# Substitutions in a nanobody against a catechol 2,3-dioxygenase-like enzyme

The target is a bacterial catechol 2,3-dioxygenase-like enzyme of the lactoylglutathione lyase family.

Target sequence: MAPQVSALDHLVLTVSDPEASVAFYTRVLGMRAERFLPADGTTRTALLFGAQKINLHVAGSEFAPHARAPRPGSADLCFLSPAPLSDWRAHLGALGVAVEEGPVPRTGATGPILSIYVRDPDGNLIEIANPAP

Starting nanobody: EVQLVESGGGLVQPGGSLRLSCAASGFTSRILAMAWFRQAPGKEREFVAESFYLYRPIYGASVVGRFTMSRDDSKNTVYLQMNSLRAEDTAVYYCAAESFGYLGPSYRYWGQGTLVTVSS

Predicted complex (target, then binder):
Amino acid sequence: MAPQVSALDHLVLTVSDPEASVAFYTRVLGMRAERFLPADGTTRTALLFGAQKINLHVAGSEFAPHARAPRPGSADLCFLSPAPLSDWRAHLGALGVAVEEGPVPRTGATGPILSIYVRDPDGNLIEIANPAP
Amino acid sequence: EVQLVESGGGLVQPGGSLRLSCAASGFTSRILAMAWFRQAPGKEREFVAESFYLYRPIYGASVVGRFTMSRDDSKNTVYLQMNSLRAEDTAVYYCAAESFGYLGPSYRYWGQGTLVTVSS
Repeated sequence: MAPQVSALDHLVLTVSDPEASVAFYTRVLGMRAERFLPADGTTRTALLFGAQKINLHVAGSEFAPHARAPRPGSADLCFLSPAPLSDWRAHLGALGVAVEEGPVPRTGATGPILSIYVRDPDGNLIEIANPAP
Repeated sequence: EVQLVESGGGLVQPGGSLRLSCAASGFTSRILAMAWFRQAPGKEREFVAESFYLYRPIYGASVVGRFTMSRDDSKNTVYLQMNSLRAEDTAVYYCAAESFGYLGPSYRYWGQGTLVTVSS
């Protein structure tokens, strides 16, 4: 049998303001952040959620090896949540985060989803989705 | 060396107002969040309000609409304006903070508290 991958373990997001990104992904999306100070003196940050993580690179200070053309704001990301979108809209409203679009039906990896969209600090498109019954 | 110092507590009649302050010093990283908690005698500590970097403050259900949190970034100070005070607001009020230097699941830094007593 040919080898195959089984899951996305992590991705790297290139950001212009890591403190703003950490604030968004932790307070708004409910992720947890960890910071590391490696021997080269650069700050490294991971955002943890479920069984996955996002590693942050600061634009212009990316750690090698990295994407050929790393750019802030170039990602579209969809996150699943068991919390109803009505709870998400109330949460986002309390924090002052605009919902750019939705709820709208979309096709997810395992079936239909219902989605709303917001922007992170770099303008990445962030989809928050419930699995549809 | 990190210090949070609360002030502004005191005795006030029901329906009255108080303004609490929490001054932060000794942080070497940007402060991610500052929050107020309170603890009445014999009760568990209760969340009151949080000011999170770049986002609107949020409030505990028991105080929403009566308390307002604000922040003066030039002084690293947060304020809690407490209006329409009730006897059940009597508690020691604690300031707590979390910085970008360590991003754990709970607040790392706490002040010593300031007493608010609401009674006739």

All structures and outcomes described here are computed predictions, and none comes from an experiment.

1. Changing the nanobody's leucine 54 to tyrosine and leucine 103 to aspartate is predicted to be strongly deleterious. In the starting design, our first parent, Leu54 in CDR2 rests on target Ala20, and Leu103 in CDR3 lies against target Ala33 and Arg35. The mutant cannot be placed reliably, so its contacts are unknown. Either the extra bulk or the charge at a packing position could be responsible.

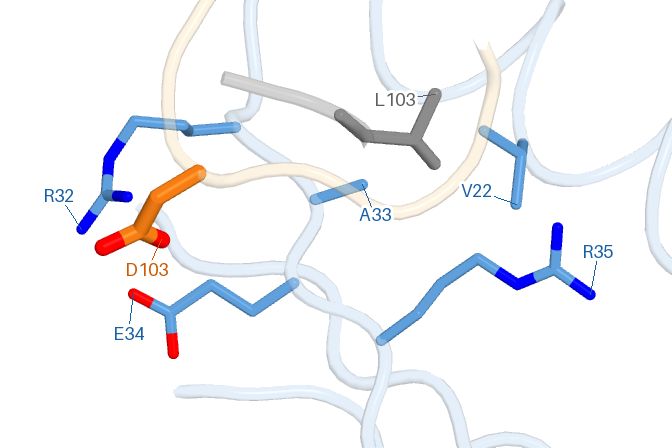
Leucine 103 to aspartate, overlaid on the parent's pose near target Ala33 and Arg35, with the old side chain gray, the new one orange and target residues blue. The close-ups each come from a single predicted structure, whose polar contacts are dashed; the text goes by what most predictions agree on, which may be fewer bonds.

2. Leucine 54 to tyrosine, now with leucine 103 to isoleucine, is also predicted to be strongly deleterious. Isoleucine keeps a hydrophobic side chain for the target strand, yet no dependable binding mode emerges. Suspicion falls on the shared tyrosine, which may be too large beside target Ala20, but it is never tested alone.

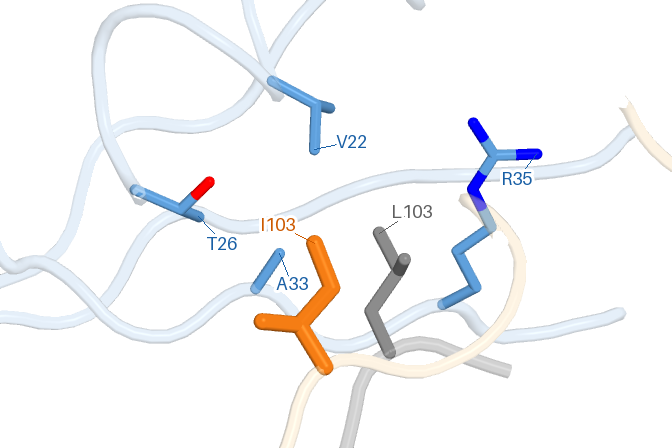
Leucine 103 to isoleucine, with target Val22, Thr26, Ala33 and Arg35.

3. Serine 106 to arginine, in CDR3, is predicted to be strongly deleterious. The serine has no persistent partner on the target, and the mutant's placement is uncertain, so the contacts do not explain the loss.

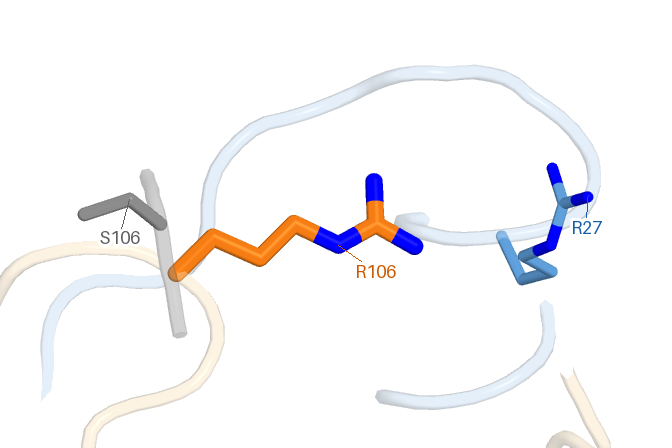
Serine 106 to arginine, with target Arg27.

4. For tyrosine 55 to valine, the predicted effect is deleterious. The parent's CDR2 ring sits in a hydrophobic patch formed by target Ala23, Phe24, Val28, Leu95 and Val97. Valine is nonpolar but probably too short to span that patch, and the mutant has no well-defined position on the target.

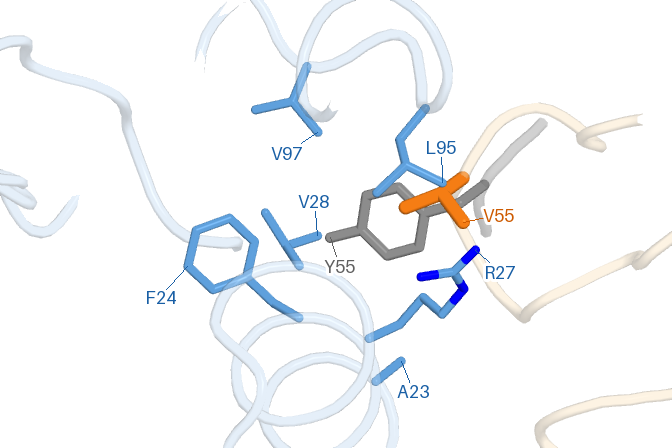
Tyrosine 55 to valine, among target Ala23, Phe24, Val28, Leu95 and Val97.

5. Together, isoleucine 58 to threonine and glycine 101 to glutamate are predicted to be strongly beneficial. Ile58 in CDR2 only grazes target Arg27 and Leu95, and threonine does the same while also brushing target Ala94. Position 101 in CDR3 stays in marginal contact with target Arg35, and binder Leu54 loses its packing against target Ala20. Glutamate may complement the arginine's charge, but no salt bridge appears, and these faint contacts do not establish which substitution helps. This mutant becomes the parent.

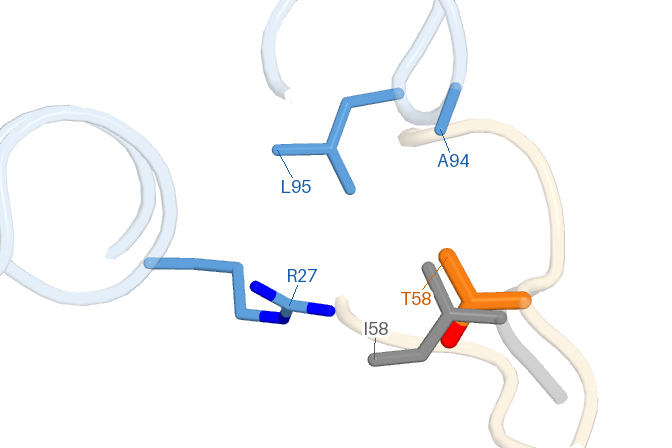
Isoleucine 58 to threonine, with target Arg27, Ala94 and Leu95.

6. On the new parent, serine 106 to arginine is predicted to be deleterious. Where serine makes no lasting contact, arginine brings a positive charge close to target Arg27. Repulsion is a reasonable inference, and it would also fit mutant 3.

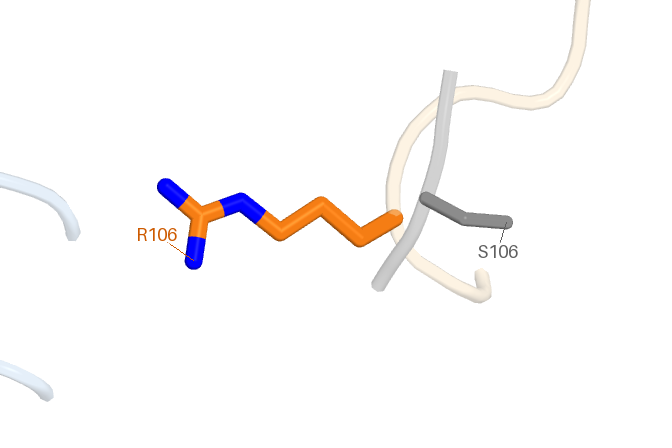
Serine 106 to arginine, with no target residue near enough to be drawn.

7. A mutant carrying tyrosine 55 to proline and phenylalanine 100 to serine is predicted to be strongly deleterious. In the parent, Phe100 in CDR3 leans on target Glu19 and makes a backbone hydrogen bond to target Arg35, while Tyr55 covers the hydrophobic patch. No convincing complex remains, plausibly because both rings are gone; proline may also distort CDR2.

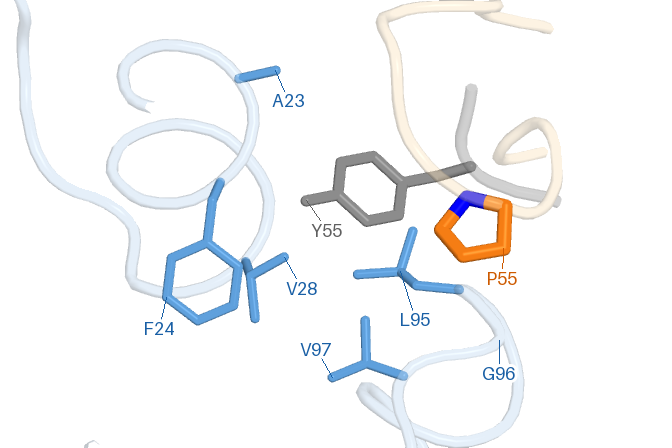
Tyrosine 55 to proline, with target Ala23, Phe24, Val28, Leu95 and Val97.

8. Tyrosine 55 to glycine with phenylalanine 100 to isoleucine is likewise predicted to be strongly deleterious. Glycine offers nothing to the patch around target Phe24, and branched isoleucine may be a poor stand-in for a flat ring against target Glu19. With the binding geometry unresolved, neither idea can be checked.

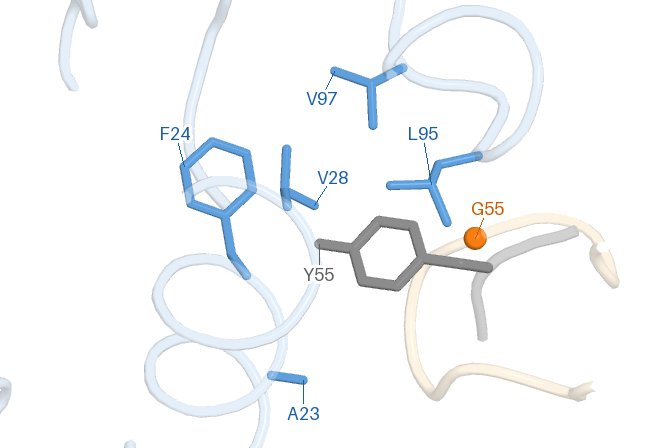
Tyrosine 55 to glycine, with target Ala23, Phe24, Val28, Leu95 and Val97.

9. Leucine 103 to valine is predicted to be neutral. Leucine contacts target Val22, Ala33 and Arg35, whereas valine contacts target Thr26 and Ala33 and forms a main-chain hydrogen bond with the latter. Binder Leu32 and Tyr102 pick up packing against target Ala23 and Glu34, respectively, and binder Glu101 gains a backbone bond to target Arg35. However, binder Arg56 loses both its packing and its backbone bond with target Leu95. The gains and losses appear to cancel, and the parent keeps leucine.

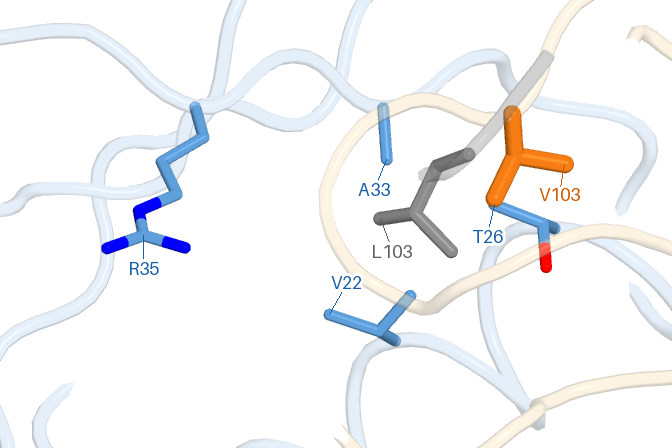
Leucine 103 to valine, with target Val22, Thr26, Ala33 and Arg35.

10. The prediction for arginine 56 to tyrosine plus phenylalanine 100 to leucine is strongly deleterious. Arg56 in CDR2 hydrogen-bonds to the backbone of target Gly93 and Leu95 and lies against target Leu95 and Gly96. Arginine suits the exposed carbonyls at such a helix end, and tyrosine probably does not replace it well. The mutant finds no settled orientation, though, and losing the ring at position 100 may matter too.

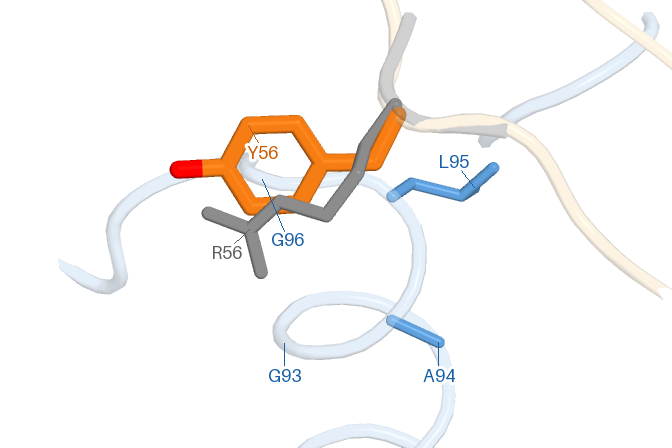
Arginine 56 to tyrosine, with target Gly93, Ala94, Leu95 and Gly96.

11. Combining tyrosine 53 to aspartate with arginine 56 to leucine is predicted to be strongly deleterious. Tyr53 in CDR2 lies over target Glu19, Ala20 and Ala23, so aspartate would put one acid near another. Leucine cannot supply a side-chain hydrogen bond to target Gly93. Either could explain why no trustworthy complex is modelled.

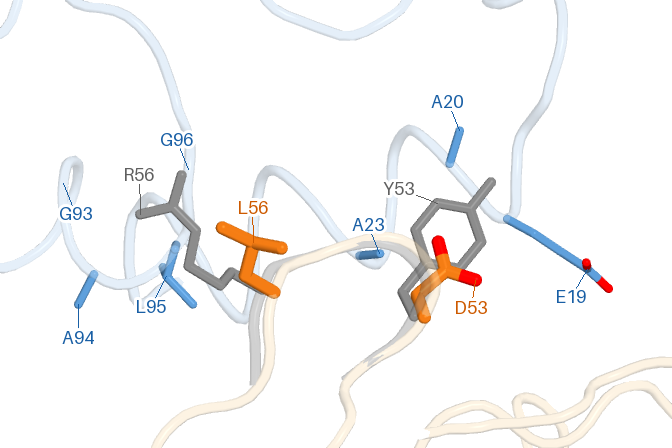
Tyrosine 53 to aspartate and arginine 56 to leucine, overlaid on the parent's pose, with target Glu19, Ala23, Gly93 and Leu95.

12. Arginine 30 to lysine and tyrosine 55 to histidine are jointly predicted to be strongly deleterious. The parent's Arg30, in CDR1, rests against target Glu19; the mutant's contacts are undetermined. Lysine preserves the charge, while histidine offers the hydrophobic patch a smaller, more polar ring. That makes histidine the likelier cause, although this pair cannot prove it.

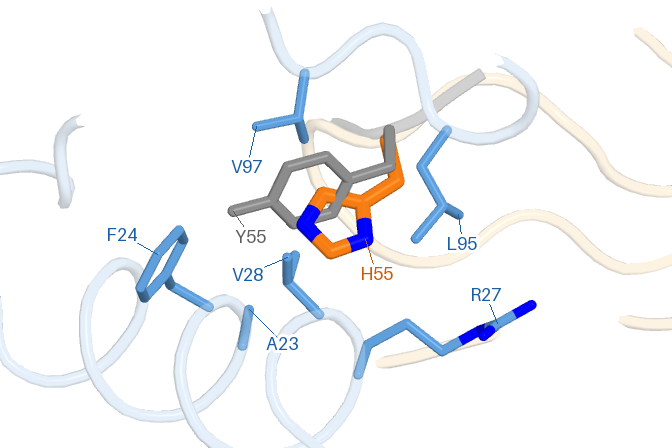
Tyrosine 55 to histidine, overlaid on the parent's pose, with target Phe24, Val28, Leu95 and Val97.

13. Arginine 30 to tryptophan with phenylalanine 100 to lysine is predicted to be strongly deleterious. Both original side chains touch target Glu19. Lysine might in principle pair with that acid, but no credible arrangement emerges, suggesting that a new charge at position 100 does not make up for replacing both partners.

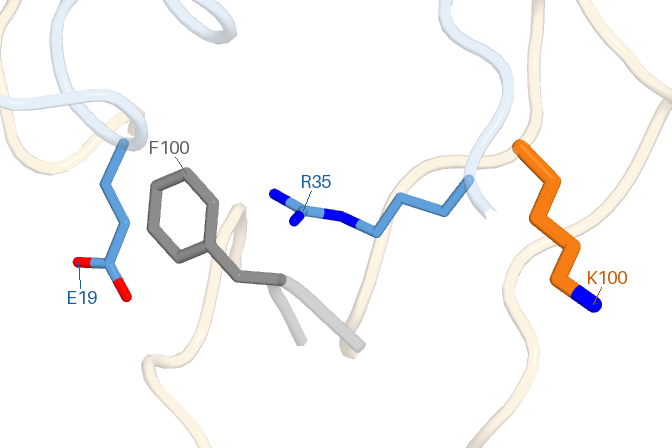
Phenylalanine 100 to lysine, overlaid on the parent's pose, with target Glu19 and Arg35.

14. Changing tyrosine 53 to phenylalanine and tyrosine 55 to lysine is predicted to be strongly deleterious. The first removes only a hydroxyl from the ring beside target Glu19, whereas the second would push a charge among target Phe24, Val28 and Leu95. The cost of burying lysine seems the better explanation, but the mutant cannot be positioned with confidence.

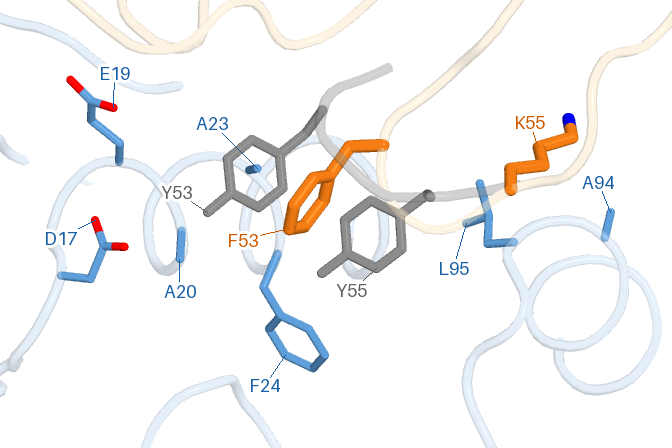
Tyrosine 53 to phenylalanine and tyrosine 55 to lysine, with target Glu19, Ala20, Phe24 and Leu95.

15. Phenylalanine 52 to threonine, in CDR2, is predicted to be beneficial. The ring contacts target Ala23 and Arg27, and threonine keeps only the latter. Binder Leu32, Leu54 and Thr58 now settle against target Ala23, Ala20 and Leu95, respectively, while binder Tyr53 lets go of both alanines. The smaller residue may allow its neighbours to seat better on the helix. This substitution is carried forward.

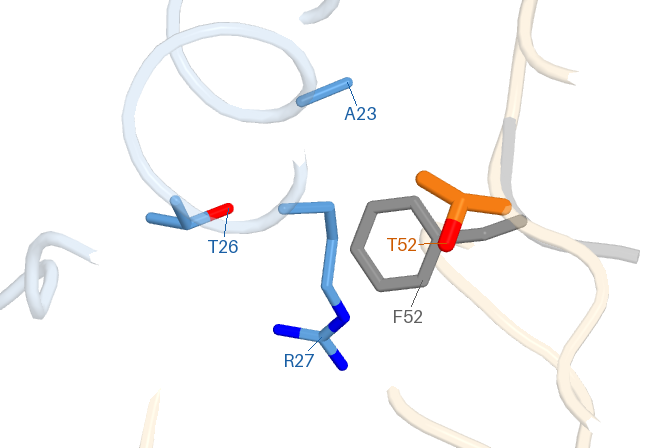
Phenylalanine 52 to threonine, with target Ala23, Thr26 and Arg27.

16. The binder's alanine 33 to glutamine, with tyrosine 55 to isoleucine, is predicted to be strongly deleterious. This CDR1 alanine just reaches target Arg27, so glutamine could crowd the spot. Isoleucine, like valine earlier, probably cannot cover the hydrophobic patch as tyrosine does. The modelled complex is too uncertain to separate the two effects.

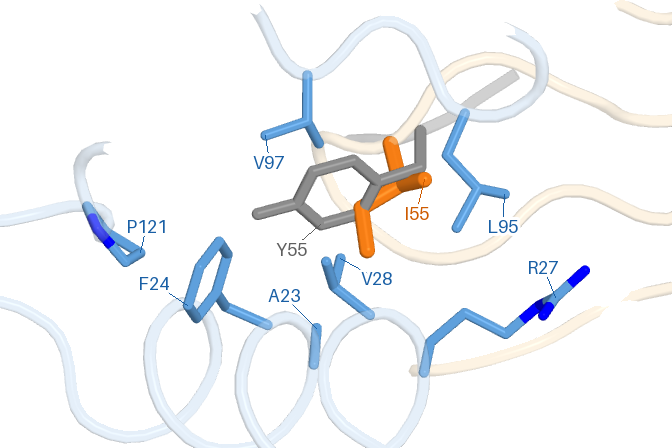
Tyrosine 55 to isoleucine, with target Phe24, Val28, Leu95, Val97 and Pro121.

17. In CDR1, arginine 30 to leucine plus leucine 32 to tyrosine is predicted to be strongly deleterious. In this parent, Arg30 forms a salt bridge with target Glu19 and Leu32 fits against target Ala23. The mutant has no clear docking position, perhaps because it gives up the charge pair, or because tyrosine is too bulky against the helix.

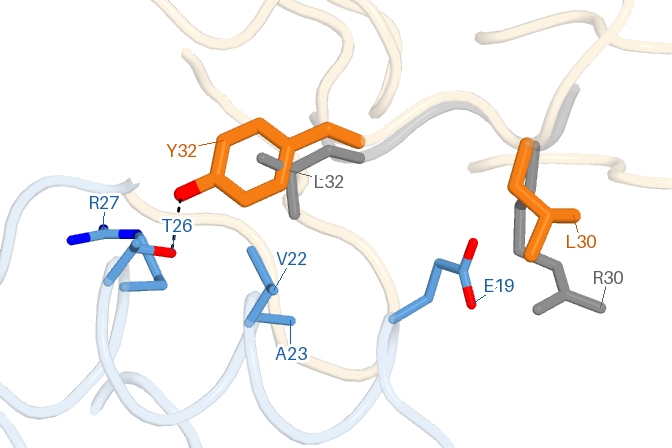
Arginine 30 to leucine and leucine 32 to tyrosine, with target Glu19, Val22, Ala23, Thr26 and Arg27.

18. Phenylalanine 100 to tyrosine with proline 105 to valine is predicted to be beneficial. Tyr100 retains the parent's packing against target Glu19 and Val22 and its backbone bond to target Arg35, and adds a hydrogen bond to the backbone of target Glu19. Neither residue at position 105 engages the target steadily, but binder Leu103 gains contact with target Glu34, and binder Gly104 forms a main-chain bond with target Ala33. The new hydroxyl is an attractive explanation, although removing proline may also let CDR3 align with the strand. Both substitutions are kept.

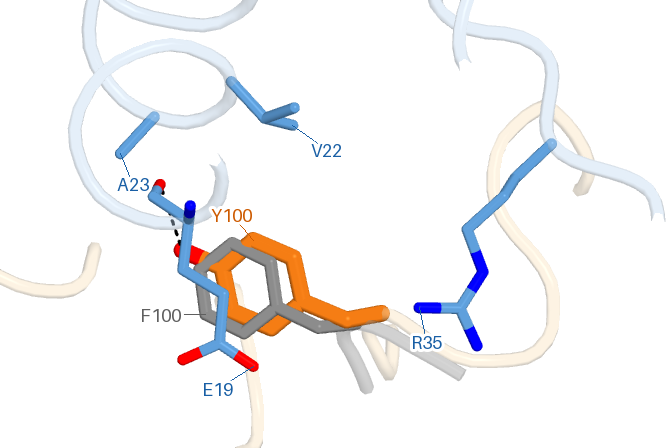
Phenylalanine 100 to tyrosine, with target Glu19, Val22, Ala23 and Arg35.

Mutant 18 is the best design overall and is predicted to be far better than the start. It carries phenylalanine 52 to threonine, isoleucine 58 to threonine, phenylalanine 100 to tyrosine, glycine 101 to glutamate and proline 105 to valine.

Final nanobody: EVQLVESGGGLVQPGGSLRLSCAASGFTSRILAMAWFRQAPGKEREFVAESTYLYRPTYGASVVGRFTMSRDDSKNTVYLQMNSLRAEDTAVYYCAAESYEYLGVSYRYWGQGTLVTVSS

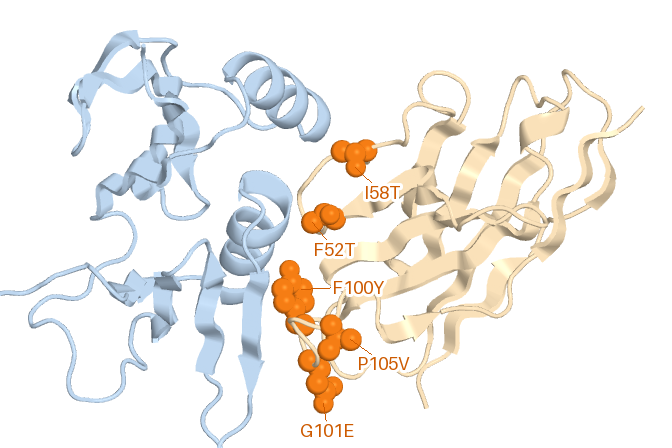
The final complex, with the target pale blue, the binder pale orange and side chains that differ from the start as orange spheres.

Against this target, the predictions favor a binder with tyrosine at position 55, covering target Ala23, Phe24, Val28, Leu95 and Val97. Every mutant that replaces it fares worse, although only valine is tested alone. They also favor an aromatic ring at 100 against target Glu19 and Val22, with tyrosine in the best design, and an aliphatic residue at 103, leucine or valine, against the target strand. Polar contacts surround this packing: binder Arg30 pairs with target Glu19, binder Glu50 and Glu98 pair with target Arg27, and binder Arg56 holds the backbone of target Gly93 and Leu95.

Along the target helix, the predictions prefer threonine to phenylalanine at binder position 52, with leucines retained at 32 and 54. Binder Thr58 with Glu101, and Tyr100 with Val105, are supported only as pairs. Arginine at 106, near target Arg27, is disfavored. More tentatively, since the evidence comes from double mutants, the predictions argue against bulky rings at 32 and 54, acids at 53 and 103, and giving up the arginines at 30 and 56.